The target is a DUF4174 domain-containing protein from Algoriphagus: MNWIAWIVLFVSLQWIKTTEDFIWQNRIIIYSGKGDFSSWQSEARIQDLTDRKLLYFHFKDGKLLNSNYKGKVDEKSFLNKLGLEKNSSEKWVLVGLDGGIKKAGEDIPVLYDIFKTIDAMPMRQSEIKRRD

The starting design is a 94-residue minibinder: MSEEEAKEALEFLYEKFKKAVKEVENEDLEPSDPRLVRIFKMVEKIFSFFDEVDDDEALIEIAKEIHEAAKEEAKKGNKNALKVYKFLTENDWV

Modelled complex:
Amino acid sequence: MNWIAWIVLFVSLQWIKTTEDFIWQNRIIIYSGKGDFSSWQSEARIQDLTDRKLLYFHFKDGKLLNSNYKGKVDEKSFLNKLGLEKNSSEKWVLVGLDGGIKKAGEDIPVLYDIFKTIDAMPMRQSEIKRRD
Amino acid sequence: MSEEEAKEALEFLYEKFKKAVKEVENEDLEPSDPRLVRIFKMVEKIFSFFDEVDDDEALIEIAKEIHEAAKEEAKKGNKNALKVYKFLTENDWV
Repeated sequence: MNWIAWIVLFVSLQWIKTTEDFIWQNRIIIYSGKGDFSSWQSEARIQDLTDRKLLYFHFKDGKLLNSNYKGKVDEKSFLNKLGLEKNSSEKWVLVGLDGGIKKAGEDIPVLYDIFKTIDAMPMRQSEIKRRD
Repeated sequence: MSEEEAKEALEFLYEKFKKAVKEVENEDLEPSDPRLVRIFKMVEKIFSFFDEVDDDEALIEIAKEIHEAAKEEAKKGNKNALKVYKFLTENDWV
């Protein structure tokens, strides 16, 4: 194996994203729990999520169950952002563009409440007013 | 106010913000100290101008620069910059 093959392999491995890799790219919501996340997965919501730069990551039993992000992620980094400990509590966090936790809860996150939180942000308000 | 005037105001406010954070680098101020309150109000003022600028990429860059300026000063040991960084990340600006 020559050095070019090693470079290609190394570049390929760096596509696994941590929560830090989404800073200034997307807002993210991370949910760990057994709740029904189907309302987030609806095709009717794709544009609403895209408009808000919002990615969702649903974890169950420490593993990523579903997401609107199509790439690979470092699951441990996402679970660490939730602050999960020995207890398997149902938990979620909303992470802003700056990587800060903006809202959190222990029940399944309600989609329209999350949208309201994002839509009240000054950055989002300017996005809504932006012309084509 | 024109969009160009708003961008110039944001640039001026950003430079004043950096100077104000630097000026308190050797102290550990209480949250009620007028100098720290003034810095928080500068942050609020900067974000209040976001309605006046129709350039999403410019606004993202300004928000990013404010966060990075506070973060880098906090890394140097500026305890007040750490409080400013927490104010930025713990509030719903972005």

The site combines a target helix, running from Pro122 to Arg130, with nearby loop and strand residues including Trp24, Leu97, Asp98 and Lys102. The binder's second helix meets the target helix, its third lies against Trp24, and its C-terminal tail reaches Leu97, Met121 and Met123. All structures and binding changes here are computed, not measured. Each variant is compared with the reference, meaning the best design so far.

## Variant 1: position 67

The change is tyrosine in place of His67, and the predicted effect is a looser hold on the target. Both rings rest against the target's Trp24 and Asp98 and hydrogen bond to Asp98, while the binder's Asp92 picks up a contact with target Lys102. Histidine's smaller ring may fit better, but the contacts don't explain the loss.

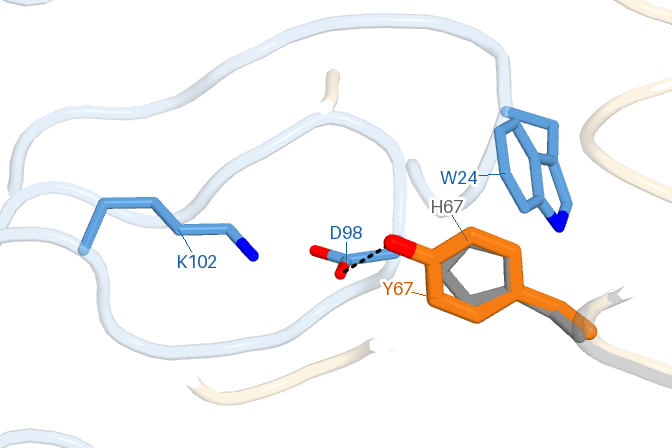
Tyrosine in place of His67 near target Trp24, Asp98 and Lys102, with the old side chain gray, the new one orange and target residues blue. Throughout, dashed lines are the polar contacts of just the one model drawn; the text goes by what most predictions agree on, which may be fewer bonds.

## Variant 2: positions 47 and 63

With tyrosine in place of Phe47 and asparagine in place of Ala63, predicted binding is reduced. Position 47 still meets the target's Pro122, and position 63 its Trp24. Both replacements put a polar group against a largely nonpolar surface, which could cost more in shed water than it returns. Either could be responsible.

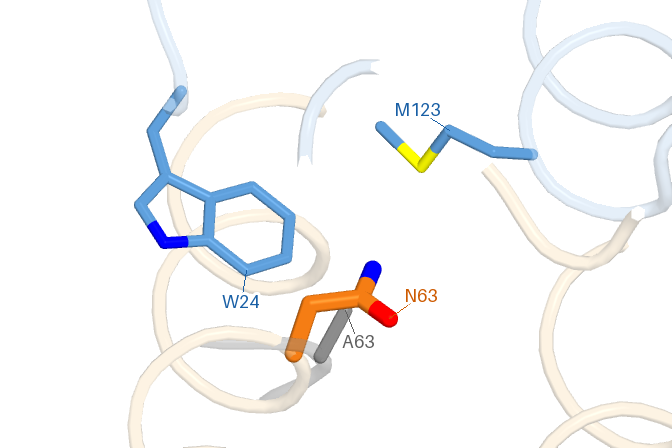
Asparagine in place of Ala63, with target Trp24 and Met123.

## Variant 3: positions 91 and 93

The variant with tyrosine in place of Asn91 and valine in place of Trp93 is expected to lose much of its affinity. The original residues make backbone hydrogen bonds, Asn91 to the target's Lys102 and Trp93 to its Met123. The new tail cannot be placed reliably, so there are no contacts to compare. Perhaps the side chains help position that backbone.

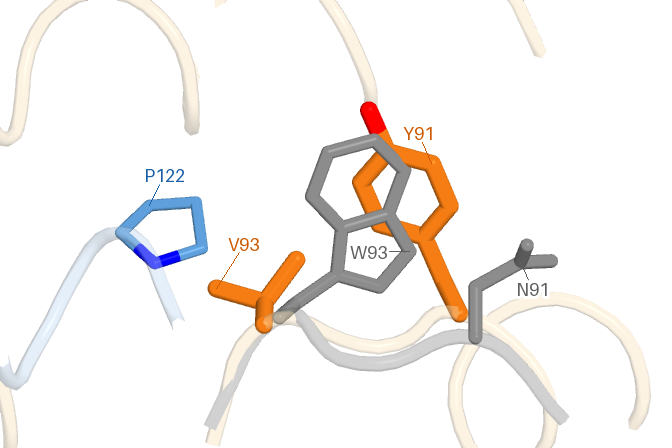
Tyrosine in place of Asn91 and valine in place of Trp93, with target Pro122.

## Variant 4: positions 54 and 92

With glycine in place of Asp54 and proline in place of Asp92, the modelled grip tightens. Gly54 gives up the aspartate's packing against target Arg130, but the binder's Asp56 now forms a salt bridge with that arginine and sheds an unfavorable approach to target Glu127. The binder's Val53 and Leu88 gain backbone hydrogen bonds to target Ser126 and Lys102, respectively.

Pro92 keeps the contact with target Met121, and its nonpolar ring plausibly suits methionine better than a carboxylate does. Glycine may also let its loop settle, though the credit can't be divided. Both replacements go into the reference.

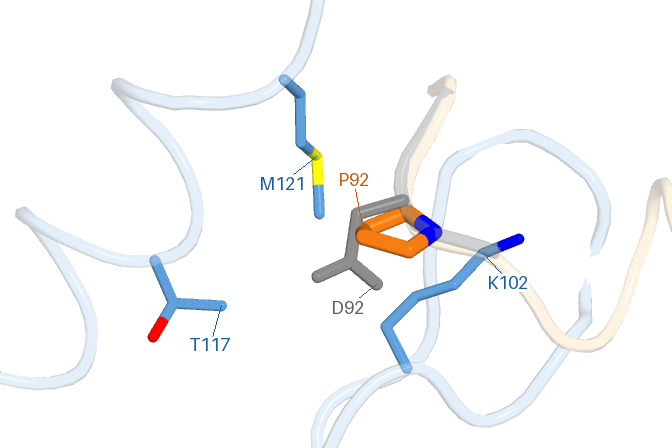
Proline in place of Asp92, with target Lys102, Thr117 and Met121.

## Variant 5: positions 63 and 90

With glutamate in place of Ala63 and serine in place of Glu90, the binder is predicted to engage the target far less strongly. Position 90 is peripheral with either residue. Glu63 loses alanine's contact with target Trp24 and only grazes Met123, and the binder's Phe47 comes off target Pro122. A charge in this nonpolar spot is the likelier culprit.

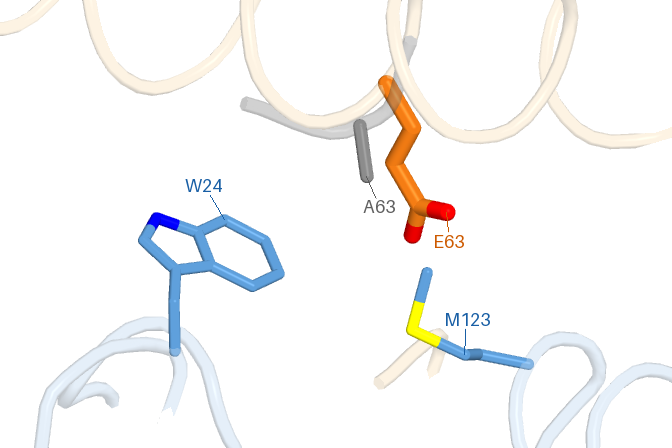
Glutamate in place of Ala63, with target Trp24 and Met123.

## Variant 6: positions 52 and 60

The binder bearing proline in place of Glu52 and valine in place of Ile60 underperforms the reference in predicted binding. Ile60 spans the target's Trp24 and Met123, whereas the shorter valine reaches only Met123. Position 52 just brushes target Lys129 either way. Lost packing is a reasonable explanation, although proline could also disturb the second helix.

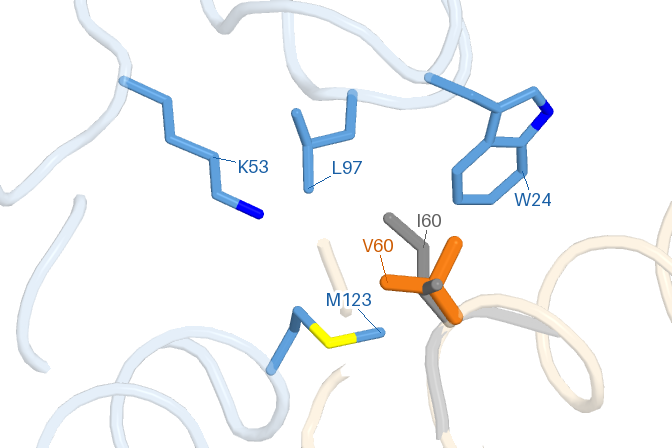
Valine in place of Ile60, with target Trp24, Leu97 and Met123.

## Variant 7: positions 59 and 64

Here the changes are isoleucine in place of Leu59 and tyrosine in place of Lys64, and the computed hold is much looser. Tyr64 stays against target Trp24, but Ile59 largely loses leucine's contact with target Met123. The binder's Phe50 also leaves target Pro122. Isoleucine branches close to the backbone and may fit this helix position poorly, though the tyrosine could contribute.

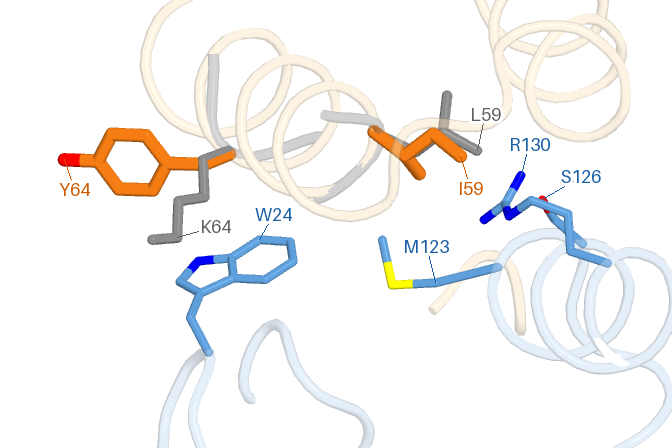
Isoleucine in place of Leu59 and tyrosine in place of Lys64, with target Trp24, Met123, Ser126 and Arg130.

## Variant 8: positions 54 and 55

With tyrosine in place of Gly54 and glutamine in place of Asp55, binding is predicted to weaken. Both old residues make only marginal contact. Tyr54 now lies against the target's Lys129 and Arg130, and Gln55 meets its Ser126 and Glu127, with a backbone hydrogen bond to the serine. Since the added contact doesn't pay, glycine's backbone freedom may matter more in this loop.

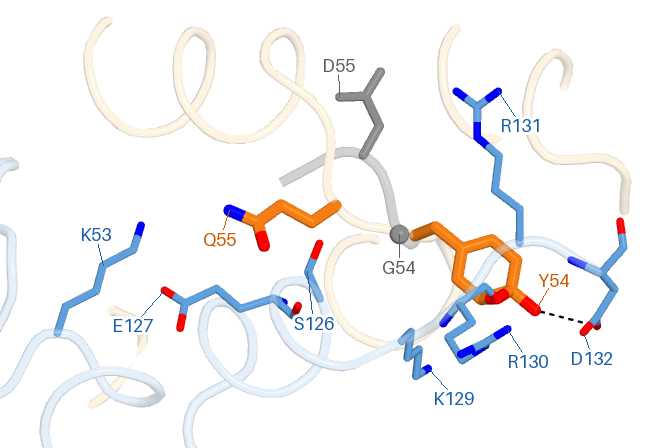
Tyrosine in place of Gly54 and glutamine in place of Asp55, with target Ser126, Glu127, Lys129 and Arg130.

## Variant 9: position 94

The variant with isoleucine in place of Val94 is expected to keep about the same affinity. Either side chain nestles among the target's Trp24, Leu97, Asp98 and Met123, with backbone hydrogen bonds to its Arg27 and Leu97. The pocket apparently accepts an extra carbon without rewarding it, so valine stays.

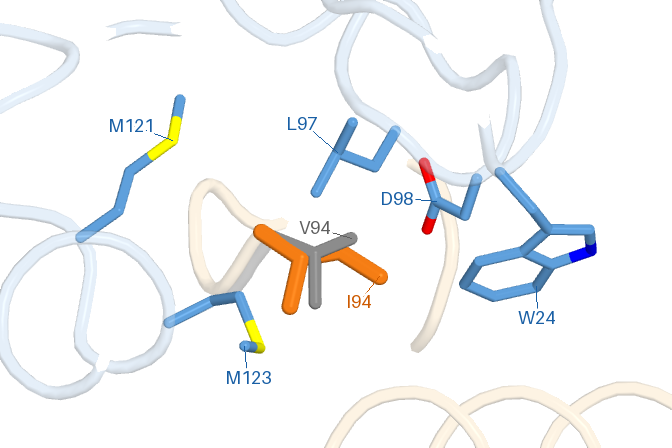
Isoleucine in place of Val94, with target Trp24, Leu97, Asp98 and Met123.

## Variant 10: positions 55 and 91

With methionine in place of Asp55 and aspartate in place of Asn91, the predicted grip loosens sharply. Met55 hardly reaches the target, and Asp91 retains the backbone hydrogen bond to target Lys102. The binder's Val53 does lose its bond to target Ser126, but the contacts don't show which replacement makes the drop so large.

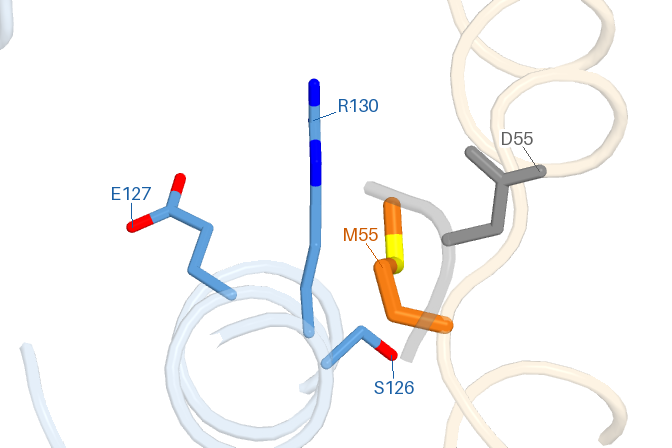
Methionine in place of Asp55, with target Ser126, Glu127 and Arg130.

## Variant 11: position 63

With lysine in place of Ala63, the modelled binder engages the target far more weakly. Alanine sits against target Trp24, while the lysine has no dependable modelled position. This replacement comes alone, so the loss belongs to position 63. Together with the asparagine and glutamate variants, it suggests there is little room here for a larger polar side chain, whatever its charge.

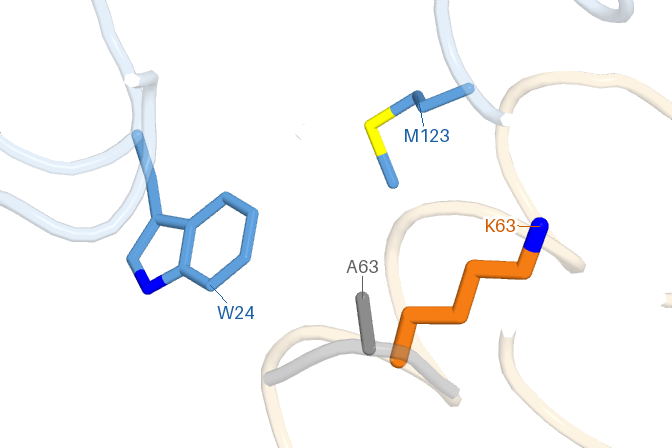
Lysine in place of Ala63, with target Trp24 and Met123.

## Variant 12: positions 53 and 88

The binder bearing leucine in place of Val53 and asparagine in place of Leu88 falls far below the reference in predicted binding. Position 53 loses its backbone hydrogen bond to target Ser126, and position 88 its bond to target Lys102. The binder's His67 also stops hydrogen bonding to target Asp98. These side chains may support the fold that holds those groups in place.

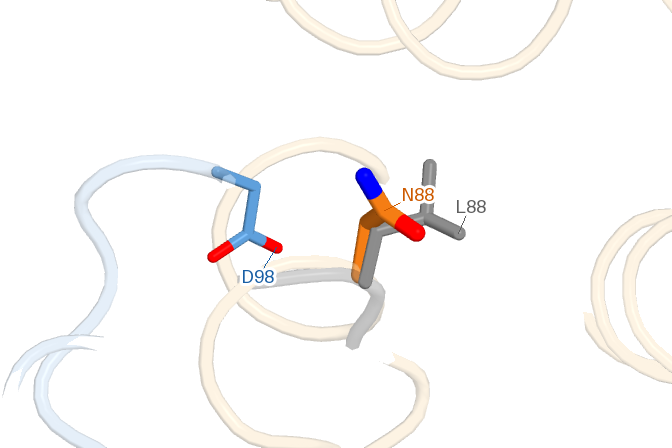
Asparagine in place of Leu88, with target Asp98.

## Variant 13: positions 54 and 92

This time the changes are aspartate in place of Gly54 and leucine in place of Pro92, and the predicted hold is looser. Asp54 returns to target Arg130, and the binder's Asp56 again sits near the like charge of target Glu127. Leu92 reaches beyond target Met121 to Lys102 and Thr117, but the binder's Leu88 loses its hydrogen bond to Lys102. Backbone shape may count for more than reach, though again the two positions move together.

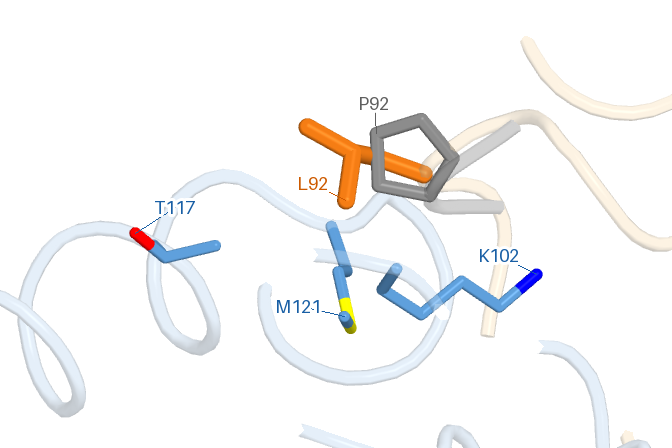
Leucine in place of Pro92, with target Lys102, Thr117 and Met121.

## Variant 14: positions 53 and 91

With isoleucine in place of Val53 and aspartate in place of Asn91, computed binding is greatly reduced. Asp91 keeps its backbone bond to target Lys102, but Ile53 loses the one to target Ser126, as leucine did. The binder's Asp56 also stops packing against target Glu127 and Arg130. A larger residue at 53 may displace the loop, but Asp91 now features in two large losses and is equally suspect.

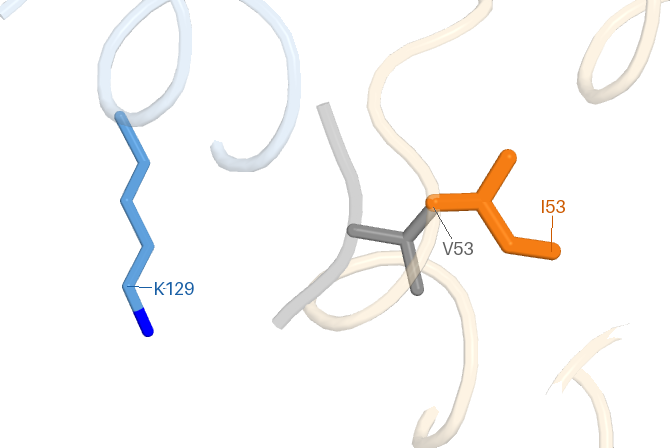
Isoleucine in place of Val53, with target Lys129.

## Variant 15: position 51

The variant with proline in place of Asp51 is predicted to gain affinity. In the reference, the aspartate rests against target Gln125. Proline keeps that contact and adds target Pro122, while the binder's Glu57 gains a salt bridge with target Arg130. A compact, uncharged side chain probably suits the surface around Pro122 better than a carboxylate. Pro51 joins Gly54 and Pro92 in the reference.

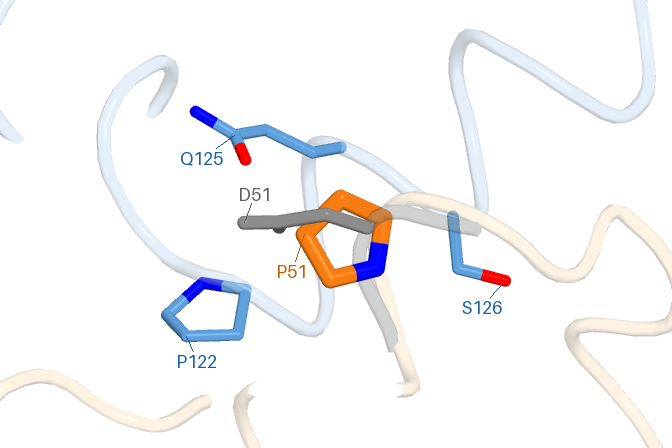
Proline in place of Asp51, with target Pro122, Gln125 and Ser126.

## Variant 16: position 91

With glycine in place of Asn91, the modelled grip neither tightens nor loosens appreciably. The backbone hydrogen bond to target Lys102 survives, although the binder's Pro92 slips off target Met121 and its Glu57 and Leu88 lose polar contacts. The asparagine side chain thus seems dispensable, so any harm from tyrosine or aspartate would presumably come from added bulk or charge. The reference keeps Asn91.

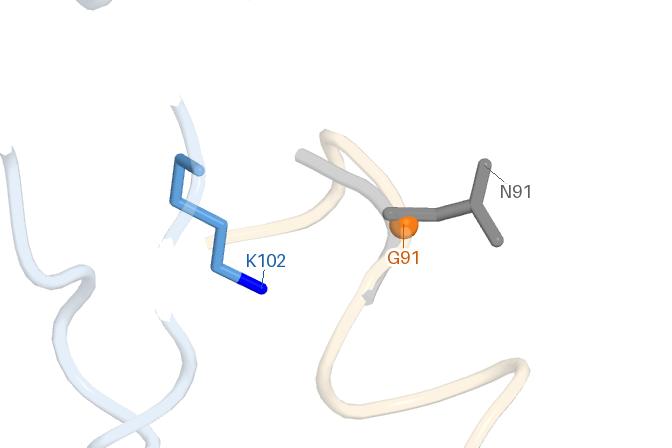
Glycine in place of Asn91, with target Lys102.

## Variant 17: position 52

With aspartate in place of Glu52, the binder is expected to engage the target about as strongly as before. Both acids only skim target Lys129, and shortening a peripheral side chain while keeping its charge plausibly changes little. Glu52 stays.

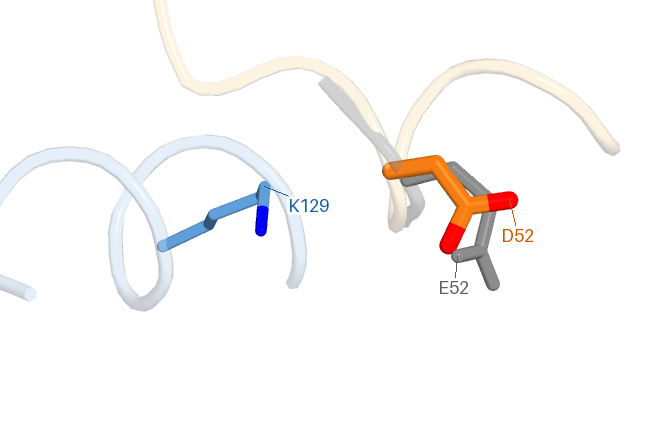
Aspartate in place of Glu52, with target Lys129.

## Variant 18: positions 51 and 89

The binder bearing threonine in place of Pro51 and leucine in place of Thr89 performs much like the reference in predicted binding. Thr51 covers target Pro122 and Gln125 as proline does, hinting that the ring itself isn't essential. Leu89 keeps the backbone bond to target Lys102 and adds packing on Asp98 and Gly100, while the binder's Glu57 loses its salt bridge. The effects could offset each other, and neither replacement is kept.

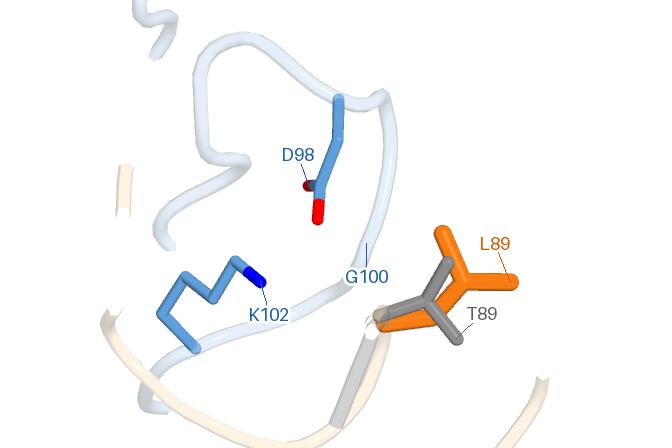
Leucine in place of Thr89, with target Asp98, Gly100 and Lys102.

## Variant 19: positions 50 and 59

The changes are methionine in place of Phe50 and methionine in place of Leu59, and the computed hold is essentially unchanged. Met50 still covers the target's Pro122 and Met123, and Met59 keeps Met123 while also reaching Ser126. Flexible, unbranched methionine seems able to supply the same nonpolar cover. The salt bridge from the binder's Glu57 again disappears without evident cost, and the reference stands.

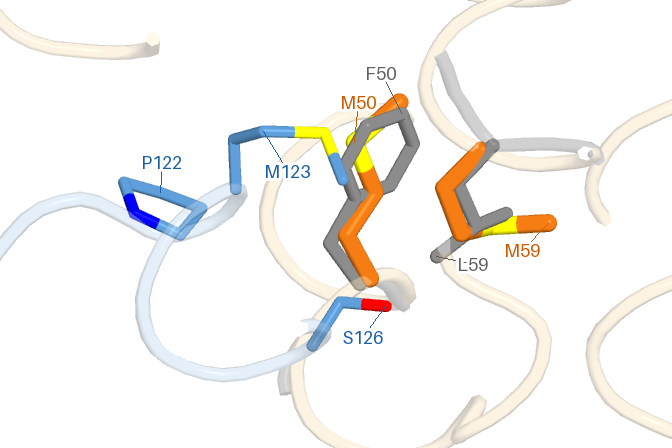
Methionines in place of Phe50 and Leu59, with target Pro122, Met123 and Ser126.

## What this target wants

The best design is variant 15, with proline in place of Asp51, glycine in place of Asp54 and proline in place of Asp92. It has a confidently modelled interface and is predicted to bind far better than the starting design.

Its sequence is: MSEEEAKEALEFLYEKFKKAVKEVENEDLEPSDPRLVRIFKMVEKIFSFFPEVGDDEALIEIAKEIHEAAKEEAKKGNKNALKVYKFLTENPWV

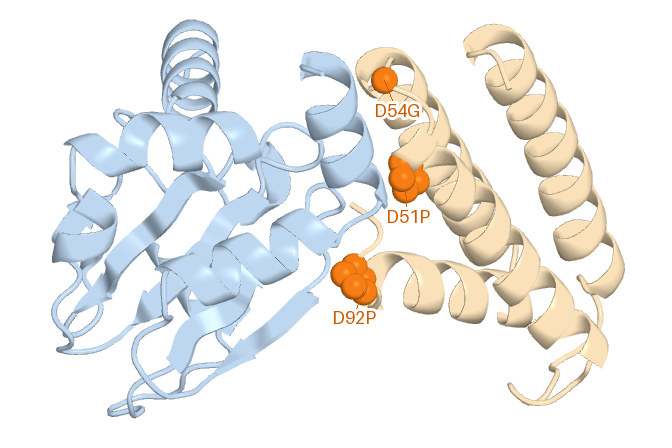
The final complex, with the target pale blue, the binder pale orange and side chains that differ from the start as orange spheres.

The predictions favor close nonpolar cover over the target's Trp24, Pro122 and Met123. On the binder, that means phenylalanine at 47, phenylalanine or methionine at 50, leucine or methionine at 59, isoleucine at 60, and valine or isoleucine at 94. Against target Trp24, they favor tiny Ala63 alongside Lys64 and His67, with the histidine also hydrogen bonding to target Asp98.

Along the target helix, they favor a compact, uncharged residue at binder position 51, valine at 53 and glycine at 54, with Asp56 paired to target Arg130. Near the C-terminus, they favor Leu88, asparagine or glycine at 91, Pro92 and Trp93, in a stretch whose backbone hydrogen bonds to target Lys102, Met123 and Leu97.

The clearest things to avoid are a long, charged side chain at 63 and tyrosine at 67. Larger residues at 53 or 54, isoleucine at 59, valine at 60 and aspartate at 91 also look unfavorable, though each appears only alongside another replacement. Extra contacts alone are a poor guide to predicted binding here, and the favored design gets there by trading three aspartates for residues that shape the backbone.